# Designing a minibinder against (S)-2-haloacid dehalogenase

The target is an (S)-2-haloacid dehalogenase from Pseudomonadota, possibly just one domain of the protein.

Target sequence: MKTGISAAAWASCSLLSAAAISGGDGAAKIKAIVFDAFPIFDPRPIFGLVKATFPDNPSFGSKWFSKIFAYTWLRTNGNRYVDFPRVIEQALAFTAKDQKVSMTPEQRDQLLGVWQMLKIWPDVAGALDELDRLGVRKAFLSNFTEQMLRANARNSGIEDRFEYLSTDRAGVYKPDPRAYQLGIDHLGVSKNNMAFCAFAAWDAAGASWFGYPTVWVNRLKFAPENLDAAEIVEGQGMETLVDFVENRLRA

Starting binder, 69 residues: SKYRNPDVDVSEEAWDVMDDYYDDLEDWLKNGGSPKELQDILDEYQDTEEYDEDWDVMFVYDGQGDAFR

This is the structural model for those sequences.
Amino acid sequence: MKTGISAAAWASCSLLSAAAISGGDGAAKIKAIVFDAFPIFDPRPIFGLVKATFPDNPSFGSKWFSKIFAYTWLRTNGNRYVDFPRVIEQALAFTAKDQKVSMTPEQRDQLLGVWQMLKIWPDVAGALDELDRLGVRKAFLSNFTEQMLRANARNSGIEDRFEYLSTDRAGVYKPDPRAYQLGIDHLGVSKNNMAFCAFAAWDAAGASWFGYPTVWVNRLKFAPENLDAAEIVEGQGMETLVDFVENRLRA
Amino acid sequence: SKYRNPDVDVSEEAWDVMDDYYDDLEDWLKNGGSPKELQDILDEYQDTEEYDEDWDVMFVYDGQGDAFR
Repeated sequence: MKTGISAAAWASCSLLSAAAISGGDGAAKIKAIVFDAFPIFDPRPIFGLVKATFPDNPSFGSKWFSKIFAYTWLRTNGNRYVDFPRVIEQALAFTAKDQKVSMTPEQRDQLLGVWQMLKIWPDVAGALDELDRLGVRKAFLSNFTEQMLRANARNSGIEDRFEYLSTDRAGVYKPDPRAYQLGIDHLGVSKNNMAFCAFAAWDAAGASWFGYPTVWVNRLKFAPENLDAAEIVEGQGMETLVDFVENRLRA
Repeated sequence: SKYRNPDVDVSEEAWDVMDDYYDDLEDWLKNGGSPKELQDILDEYQDTEEYDEDWDVMFVYDGQGDAFR
């Protein structure tokens, strides 16, 4: 059997033809998009505040976030779930101790609090307007709790623009397939009609393994992961997501 | 300033914006500022072209984003 990428205007991989499973003119229309938090919410203020708090420890922020992600993976793999605010707090405490940094209760509260004070990236508002014009449903699908997602959405003036799915509802973290299953269960849309919008390459890989058409908004310009994921559409901003959805409508 | 990375190739204007941003954050930390005041600082700088383009390069090059690898 042969599968091929027909006349798609952008990134596609074709070694075979016959079935219209991929490529531009045979690809399924996108009816809904599920988003990680970070293609929408700019995390840089968290790192800014960390750097100002601990200027003599320039790696503190990256170590904190790395520990957060590691804890989400460990707690899912080990079946020892706690919610994301608890992971953030425990990773902060570990990072301060590991870096031999004294942290006052006030500094701790400030660093935890900034996670609810995020704003959207500059290209997001225009992209949301275009997606609304195209008639697609939009939902968060994120490790953030629903409370965290809504707080940042209110802070950004976009609370009424999304439906809200937290992996907390499943008691697991990405890239566990039960996390991605929440999108199917909530929206009632086939995997092939639902795009996943990723920020991190490993999340793009996890969503692709699960079967979502995946757009990786690679704002940080990192290399893709070597995780044998299916084809992932990559770009550096929301234009890539909007173009992907439009191209699927024209097919 | 102590926040500049001499190995990052951005404009002097971008470095000046970064210096002002961190001065405001340090003052806020020192004075025990409110969440509202922090939000005002974040809002002021996140709308600048320098924050968006050159600061993004500095963020990645300075290693802050490595956690997202």

The site spans the target's helix from Arg44 to Thr53, a neighbouring aromatic region that includes Phe65, and loops carrying Met117, Lys119 and Phe222.

Every structure and effect described here comes from computational prediction, not measurement. Each candidate is compared with the parent sequence, the best design so far, which changes only when a candidate outperforms it.

## L38I

Q: Would you expect L38I to help this binder engage the target?

A: No, it is predicted to hinder engagement severely. The binder's Leu38, in helix 2, rests against target Met117; with isoleucine, no reliable bound arrangement emerges. Isoleucine branches closer to the backbone, which may suit the helix or its packing less well.

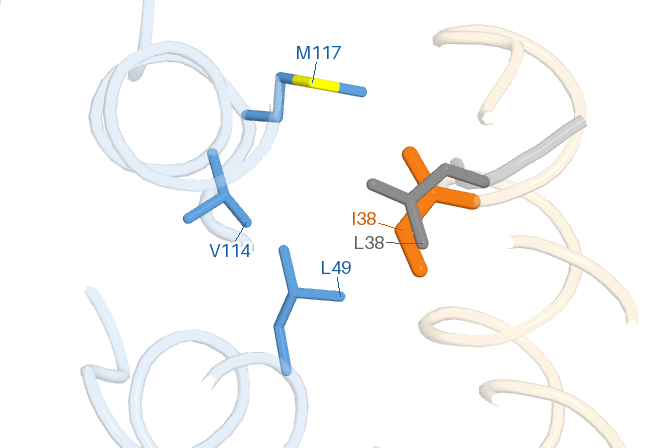
L38I near target Leu49, Val114 and Met117, with the old side chain gray, the new one orange and target residues blue. The close-ups each come from a single predicted structure, whose polar contacts are dashed; the text follows the consensus of the predictions, so the two can differ.

## L25E

Q: How would L25E change the interaction with the target?

A: It would weaken predicted binding greatly. Leu25, in binder helix 1, lies against target Ala52, and the glutamate candidate cannot be placed with confidence. A charge is probably costly against this small nonpolar surface.

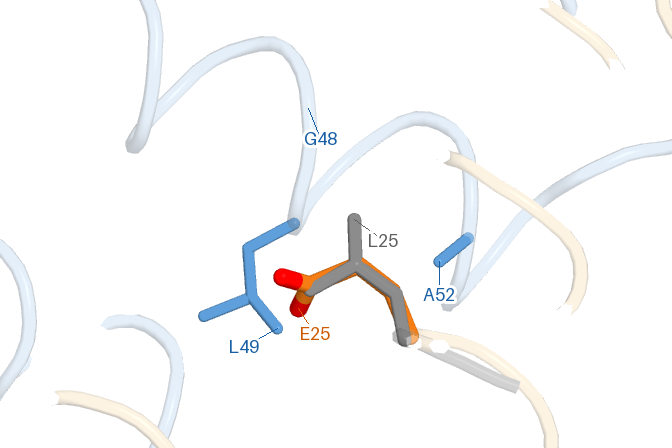
L25E near target Gly48, Leu49 and Ala52.

## L25F + L42E + A67M

Q: What verdict would you give L25F + L42E + A67M for binding the target?

A: Very unfavourable; predicted binding drops steeply. In the parent sequence, Leu25 meets target Ala52, Leu42 in helix 2 meets target Pro45, and Ala67 in helix 4 meets target Ser62 and Phe65. The candidate has no dependable binding position. Added bulk or buried charge could be responsible, but the substitutions cannot be judged separately.

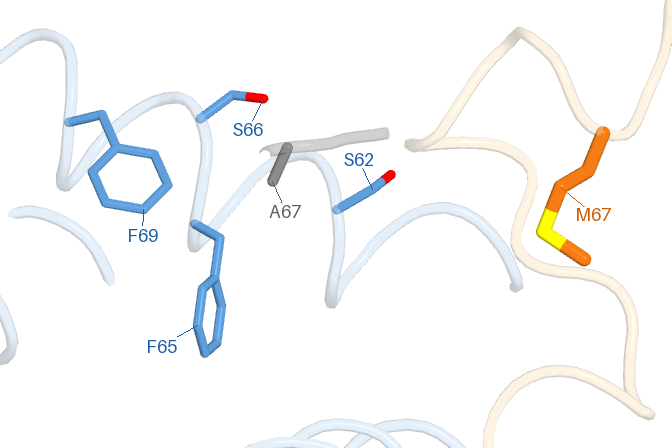
A67M, overlaid on the parent's pose, near target Ser62, Phe65, Ser66 and Phe69.

## Y3E

Q: Should Y3E help the binder engage the target?

A: No, modelled engagement declines. Tyr3, in the binder's opening loop, covers target Lys51, Ala52 and Pro55. Glutamate makes no lasting contact, and binder Lys2 also leaves target Pro55, though binder Glu26 reaches target Ala52. This patch seems to prefer a broad ring to an acid, despite its lysine.

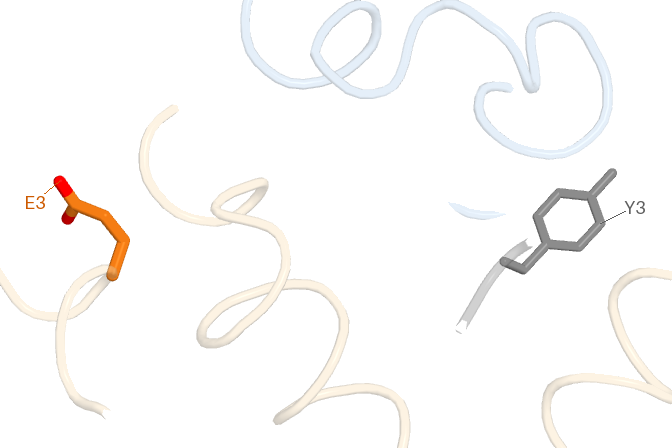
Y3E, with the old binder overlaid on the new pose and no target residue close enough to draw.

## F68I

Q: What would F68I do to the interaction?

A: It is expected to weaken it. Phe68, in binder helix 4, nestles among target Phe38, Pro43, Phe47, Phe65, Phe69, Phe199 and Leu220. Isoleucine keeps much of this packing but misses Phe38 and Phe69, suggesting that it underfills the pocket. New contacts form nearby, but binder Asp62 loses its salt bridge to target Lys51, and binder Gln64 leaves target Phe47 and Pro58.

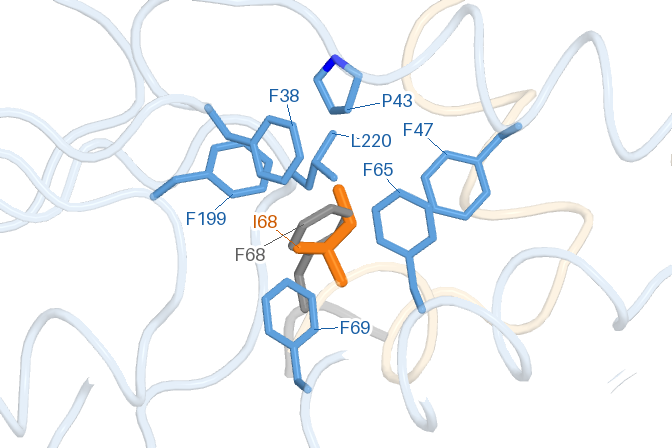
F68I among target Phe38, Pro43, Phe47, Phe65, Phe69, Phe199 and Leu220.

## P35I

Q: What is your verdict on P35I?

A: Strongly unfavourable; computed binding falls a long way. Pro35, in binder helix 2, only grazes target Met117, whereas isoleucine sits against it. That added contact does not explain the loss.

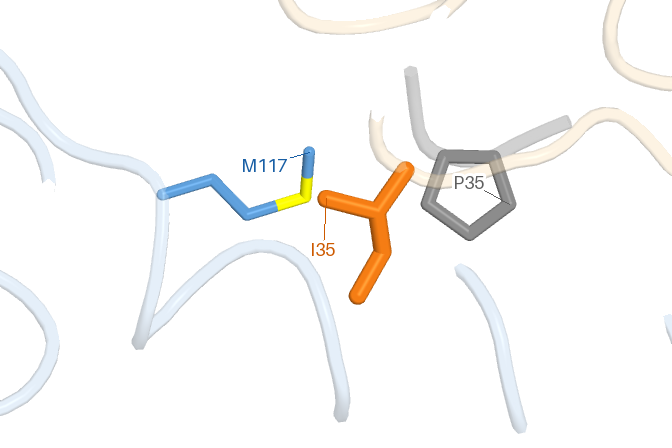
P35I beside target Met117.

## Y3Q + Y51E + Q64H

Q: Would you expect Y3Q + Y51E + Q64H to improve engagement?

A: No, predicted engagement suffers badly. In the parent sequence, Tyr3 covers the target's Lys51 to Pro55 patch. Binder Tyr51, in helix 3, lies against target Arg44 and hydrogen-bonds to it through its own backbone. Binder Gln64, in helix 4, touches target Phe47 and hydrogen-bonds to the backbone of target Pro58. The candidate finds no convincing placement. Losing aromatic surface may contribute, though no single substitution can be blamed.

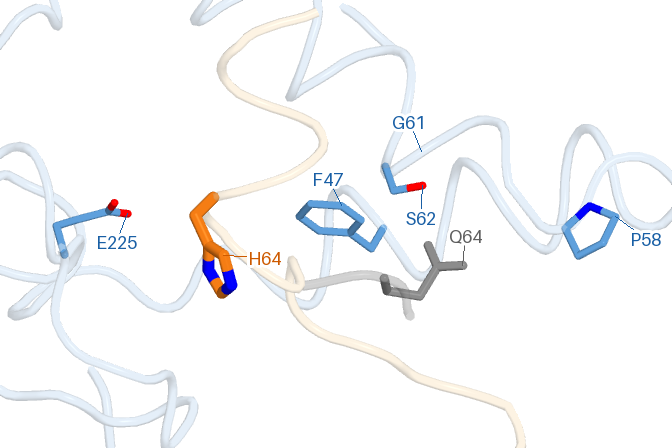
Q64H, overlaid on the parent's pose, near target Phe47, Pro58, Gly61, Ser62 and Glu225.

## Q39M

Q: How would Q39M alter the interaction?

A: It would weaken it, according to the prediction. Gln39, in binder helix 2, hydrogen-bonds to target Asn155 and the backbone of target Met117. Methionine touches both residues but cannot replace those bonds, a likely reason for the decline. Binder Gln64 also loses its bond to target Pro58, while binder Asp56 gains a salt bridge to target Arg44.

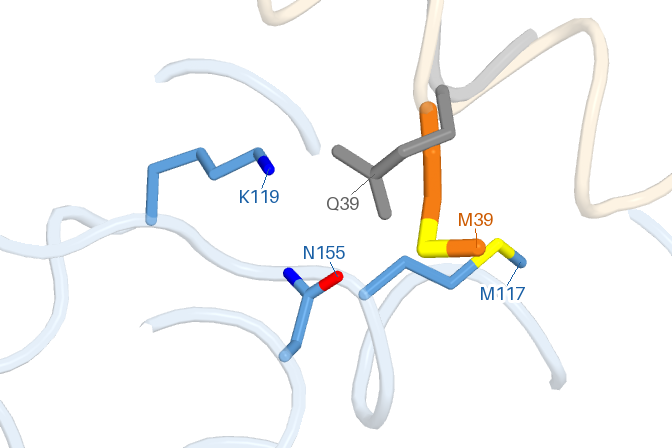
Q39M near target Met117, Lys119 and Asn155.

## L29F + P35A + A67E

Q: How would you rate L29F + P35A + A67E for binding?

A: Very unfavourable; modelled binding goes far down. In binder helix 1, Leu29 touches target Leu49, Ala52 and Thr53, while phenylalanine keeps Thr53 but trades the others for Gln107 and Leu111. Binder Ala35, like proline, only brushes target Met117. Binder Glu67 adds target Ser66 to alanine's contacts but puts a charge beside target Phe65. Either the shifted packing or that charge might hurt; their effects are not separated.

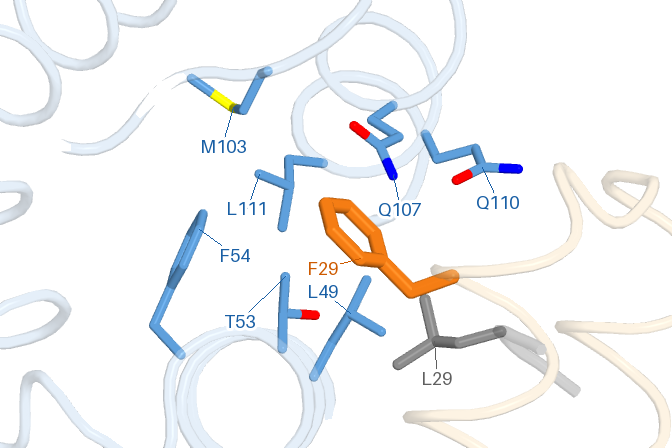
L29F near target Leu49, Thr53, Phe54, Met103, Gln107, Gln110 and Leu111.

## Q39Y

Q: Would you expect Q39Y to help the binder engage?

A: No, predicted engagement seems essentially unaffected, and the parent sequence stays. Tyrosine gives up glutamine's contacts with target Met117, but lies against target Lys119 and Asn155 and hydrogen-bonds to the latter's backbone. Taken with the methionine result, this suggests that binder position 39 benefits from hydrogen bonding, with some freedom of geometry.

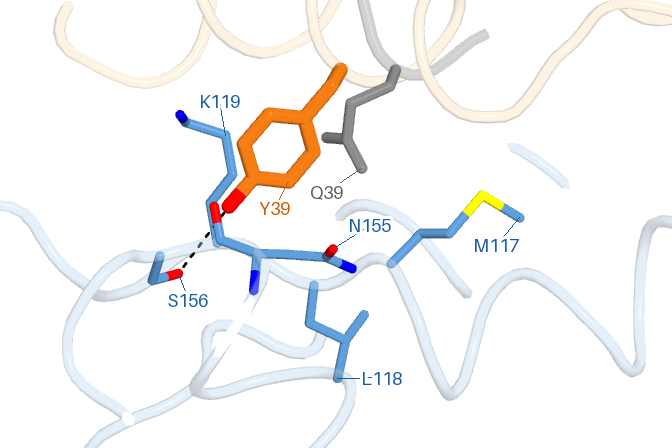
Q39Y near target Met117, Leu118, Lys119, Asn155 and Ser156.

## P6D

Q: How would P6D change the interaction?

A: It is predicted to strengthen it, and this candidate becomes the parent sequence. Neither proline nor aspartate at this binder loop position holds a contact with the target. Elsewhere, binder Tyr51 gains hydrogen bonds to target Asp42 and Arg44, and binder Leu42 reaches target Met117. However, binder Tyr3 leaves target Ala52 and Pro55, and binder Asp52 loses its salt bridge to target Arg44. The benefit appears indirect, and these mixed changes leave its cause unclear.

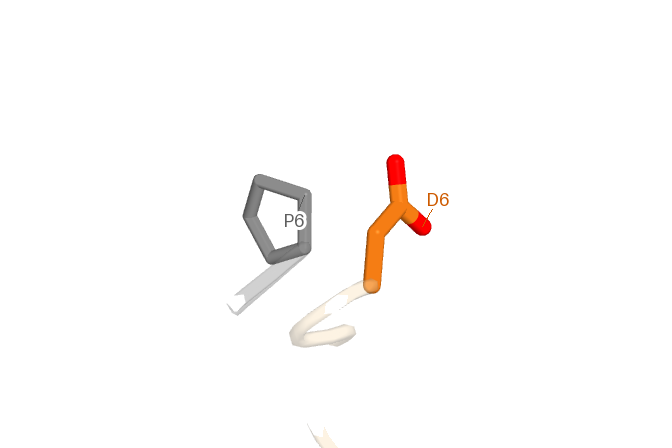
P6D, with no target residue close enough to draw.

## D54Y

Q: What verdict would you give D54Y?

A: Highly favourable; predicted binding rises markedly, and the parent sequence now carries D54Y alongside P6D. In binder helix 3, Asp54 skims target Arg44, while tyrosine skims target Lys51. Binder Tyr3 regains target Ala52 and Pro55 but leaves Lys51, and binder Asp52 recovers its salt bridge. The recent contacts of binder Leu42 with target Met117 and binder Tyr51 with target Asp42 disappear. Tyrosine may help seat the helix, but its faint direct contact hardly explains so large a gain.

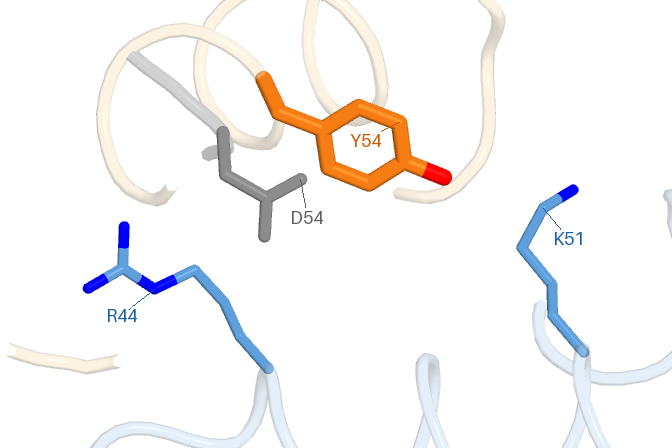
D54Y near target Arg44 and Lys51.

## L29D + Q39I + W55R

Q: Would you expect L29D + Q39I + W55R to aid engagement?

A: No, computed engagement is much poorer, with no trustworthy bound structure. Aspartate replaces the binder leucine resting on target Leu49, Ala52 and Thr53, and isoleucine removes the hydrogen-bonding side chain at binder position 39. In helix 3, Trp55 covers target Arg44, Phe47 and Gly48, so arginine there could bring like charges together. Each is a plausible cost, but none is isolated.

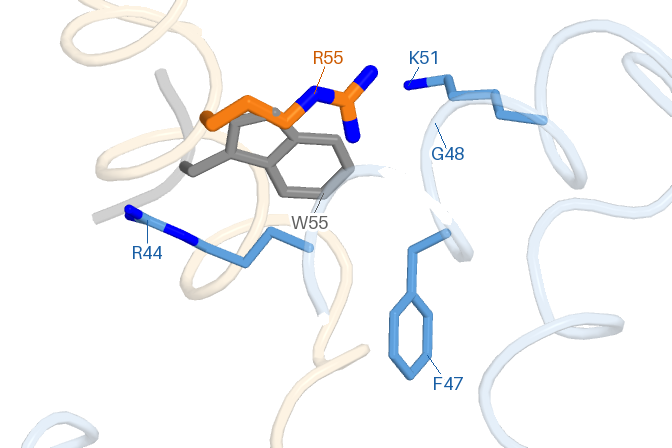
W55R near target Arg44, Phe47, Gly48 and Lys51.

## L42F + Q64Y + R69Q

Q: How would L42F + Q64Y + R69Q affect the interaction?

A: Together they are predicted to strengthen it, and all join the parent sequence. Binder Phe42 keeps leucine's contact with target Pro45 and adds Val114. Binder Tyr64 exchanges a hydrogen bond to the backbone of target Pro58 for packing against target Phe47, Gly61, Ser62 and Phe65. At the binder's tail, Arg69 rests on target Phe222, whereas glutamine only brushes that region. The new rings plausibly fill the interface better, although the credit belongs to the set.

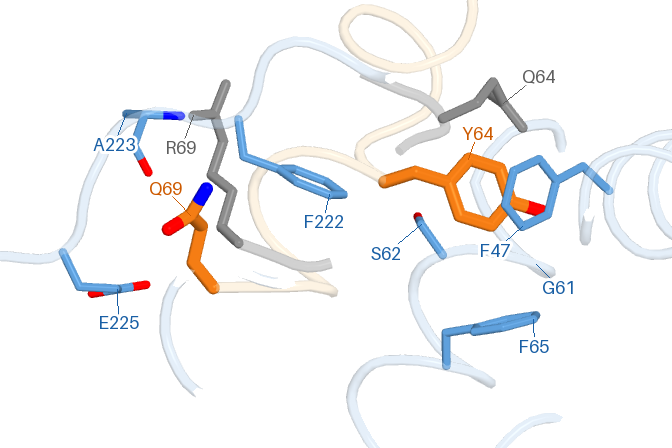
Q64Y and R69Q near target Phe47, Gly61, Ser62, Phe65, Phe222, Ala223 and Glu225.

## Y54W

Q: What verdict does Y54W deserve?

A: Unfavourable; expected binding goes down. In the current parent sequence, Tyr54 hydrogen-bonds to target Lys51, while tryptophan merely lies against it. Contacts also shift around binder helix 4, where Tyr64 leaves target Phe65. Since tyrosine outperforms both aspartate and tryptophan, its combination of ring and outward-reaching hydroxyl may be what suits this position.

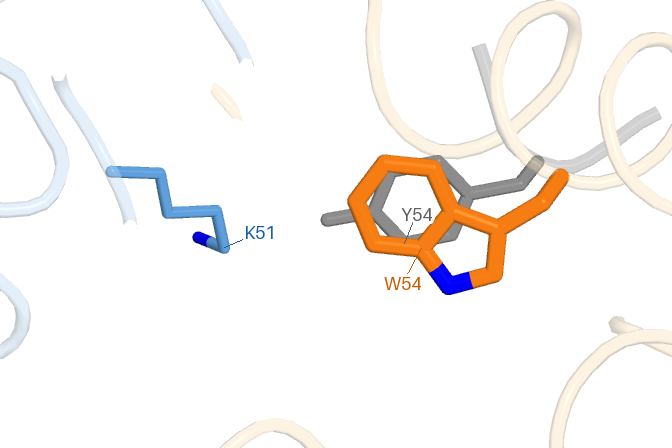
Y54W beside target Lys51.

## P35E

Q: Would you expect P35E to help engagement?

A: No, modelled engagement stays about level, so the parent sequence is kept. Glutamate leans on target Met117, which binder Pro35 only grazes. Proline is therefore apparently dispensable here. Isoleucine makes the same contact yet fares far worse, perhaps because it is hydrophobic or branched, though its parent sequence also differs.

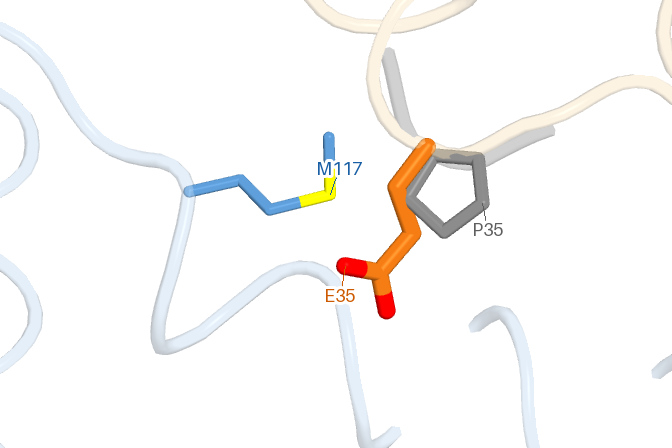
P35E beside target Met117.

## The resulting design

The best design carries P6D + L42F + D54Y + Q64Y + R69Q. Its interface is modelled with confidence, and its predicted binding is far better than that of the starting binder.

Final sequence: SKYRNDDVDVSEEAWDVMDDYYDDLEDWLKNGGSPKELQDIFDEYQDTEEYDEYWDVMFVYDGYGDAFQ

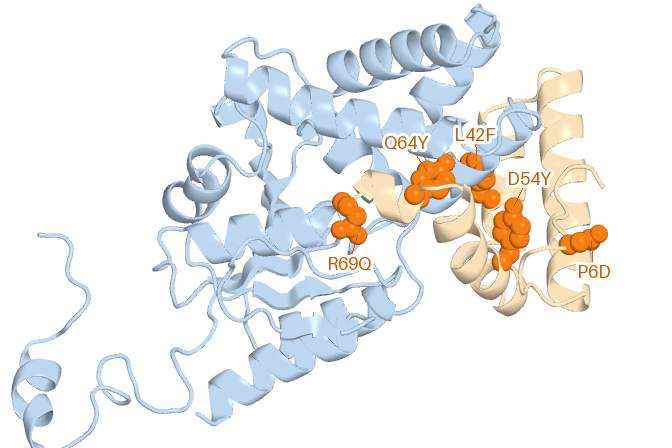
The whole final complex, with the target pale blue, the binder pale orange and side chains that differ from the start as orange spheres.

## What this target wants

The predictions favour aromatic side chains across much of the interface. Binder Phe68 fills the pocket lined by target Phe38, Phe47, Phe65, Phe69 and Phe199, and binder Tyr3 covers target Lys51, Ala52 and Pro55. Binder Phe42 and Tyr64 add packing, though they are supported only jointly with Gln69. Leucines at binder positions 25, 29 and 38 cover target Leu49, Ala52 and Met117, while binder Trp55 lies over target Arg44, Phe47 and Gly48.

Among polar contacts, the predictions favour glutamine or tyrosine at binder position 39, bonding to target Asn155, and tyrosine at 54, facing target Lys51. The final model also pairs binder Asp43, Asp52 and Asp62 with target Lys119, Arg44 and Lys51, respectively, although none of these aspartates is substituted here. Away from the interface, aspartate is preferred to proline at binder position 6.

In the binder, the predictions argue against glutamate at 3 or 25, isoleucine at 35, 38 or 68, methionine at 39 and tryptophan at 54. They favour packing that fits closely and preserves hydrogen bonds, since an extra contact alone does not ensure better predicted binding.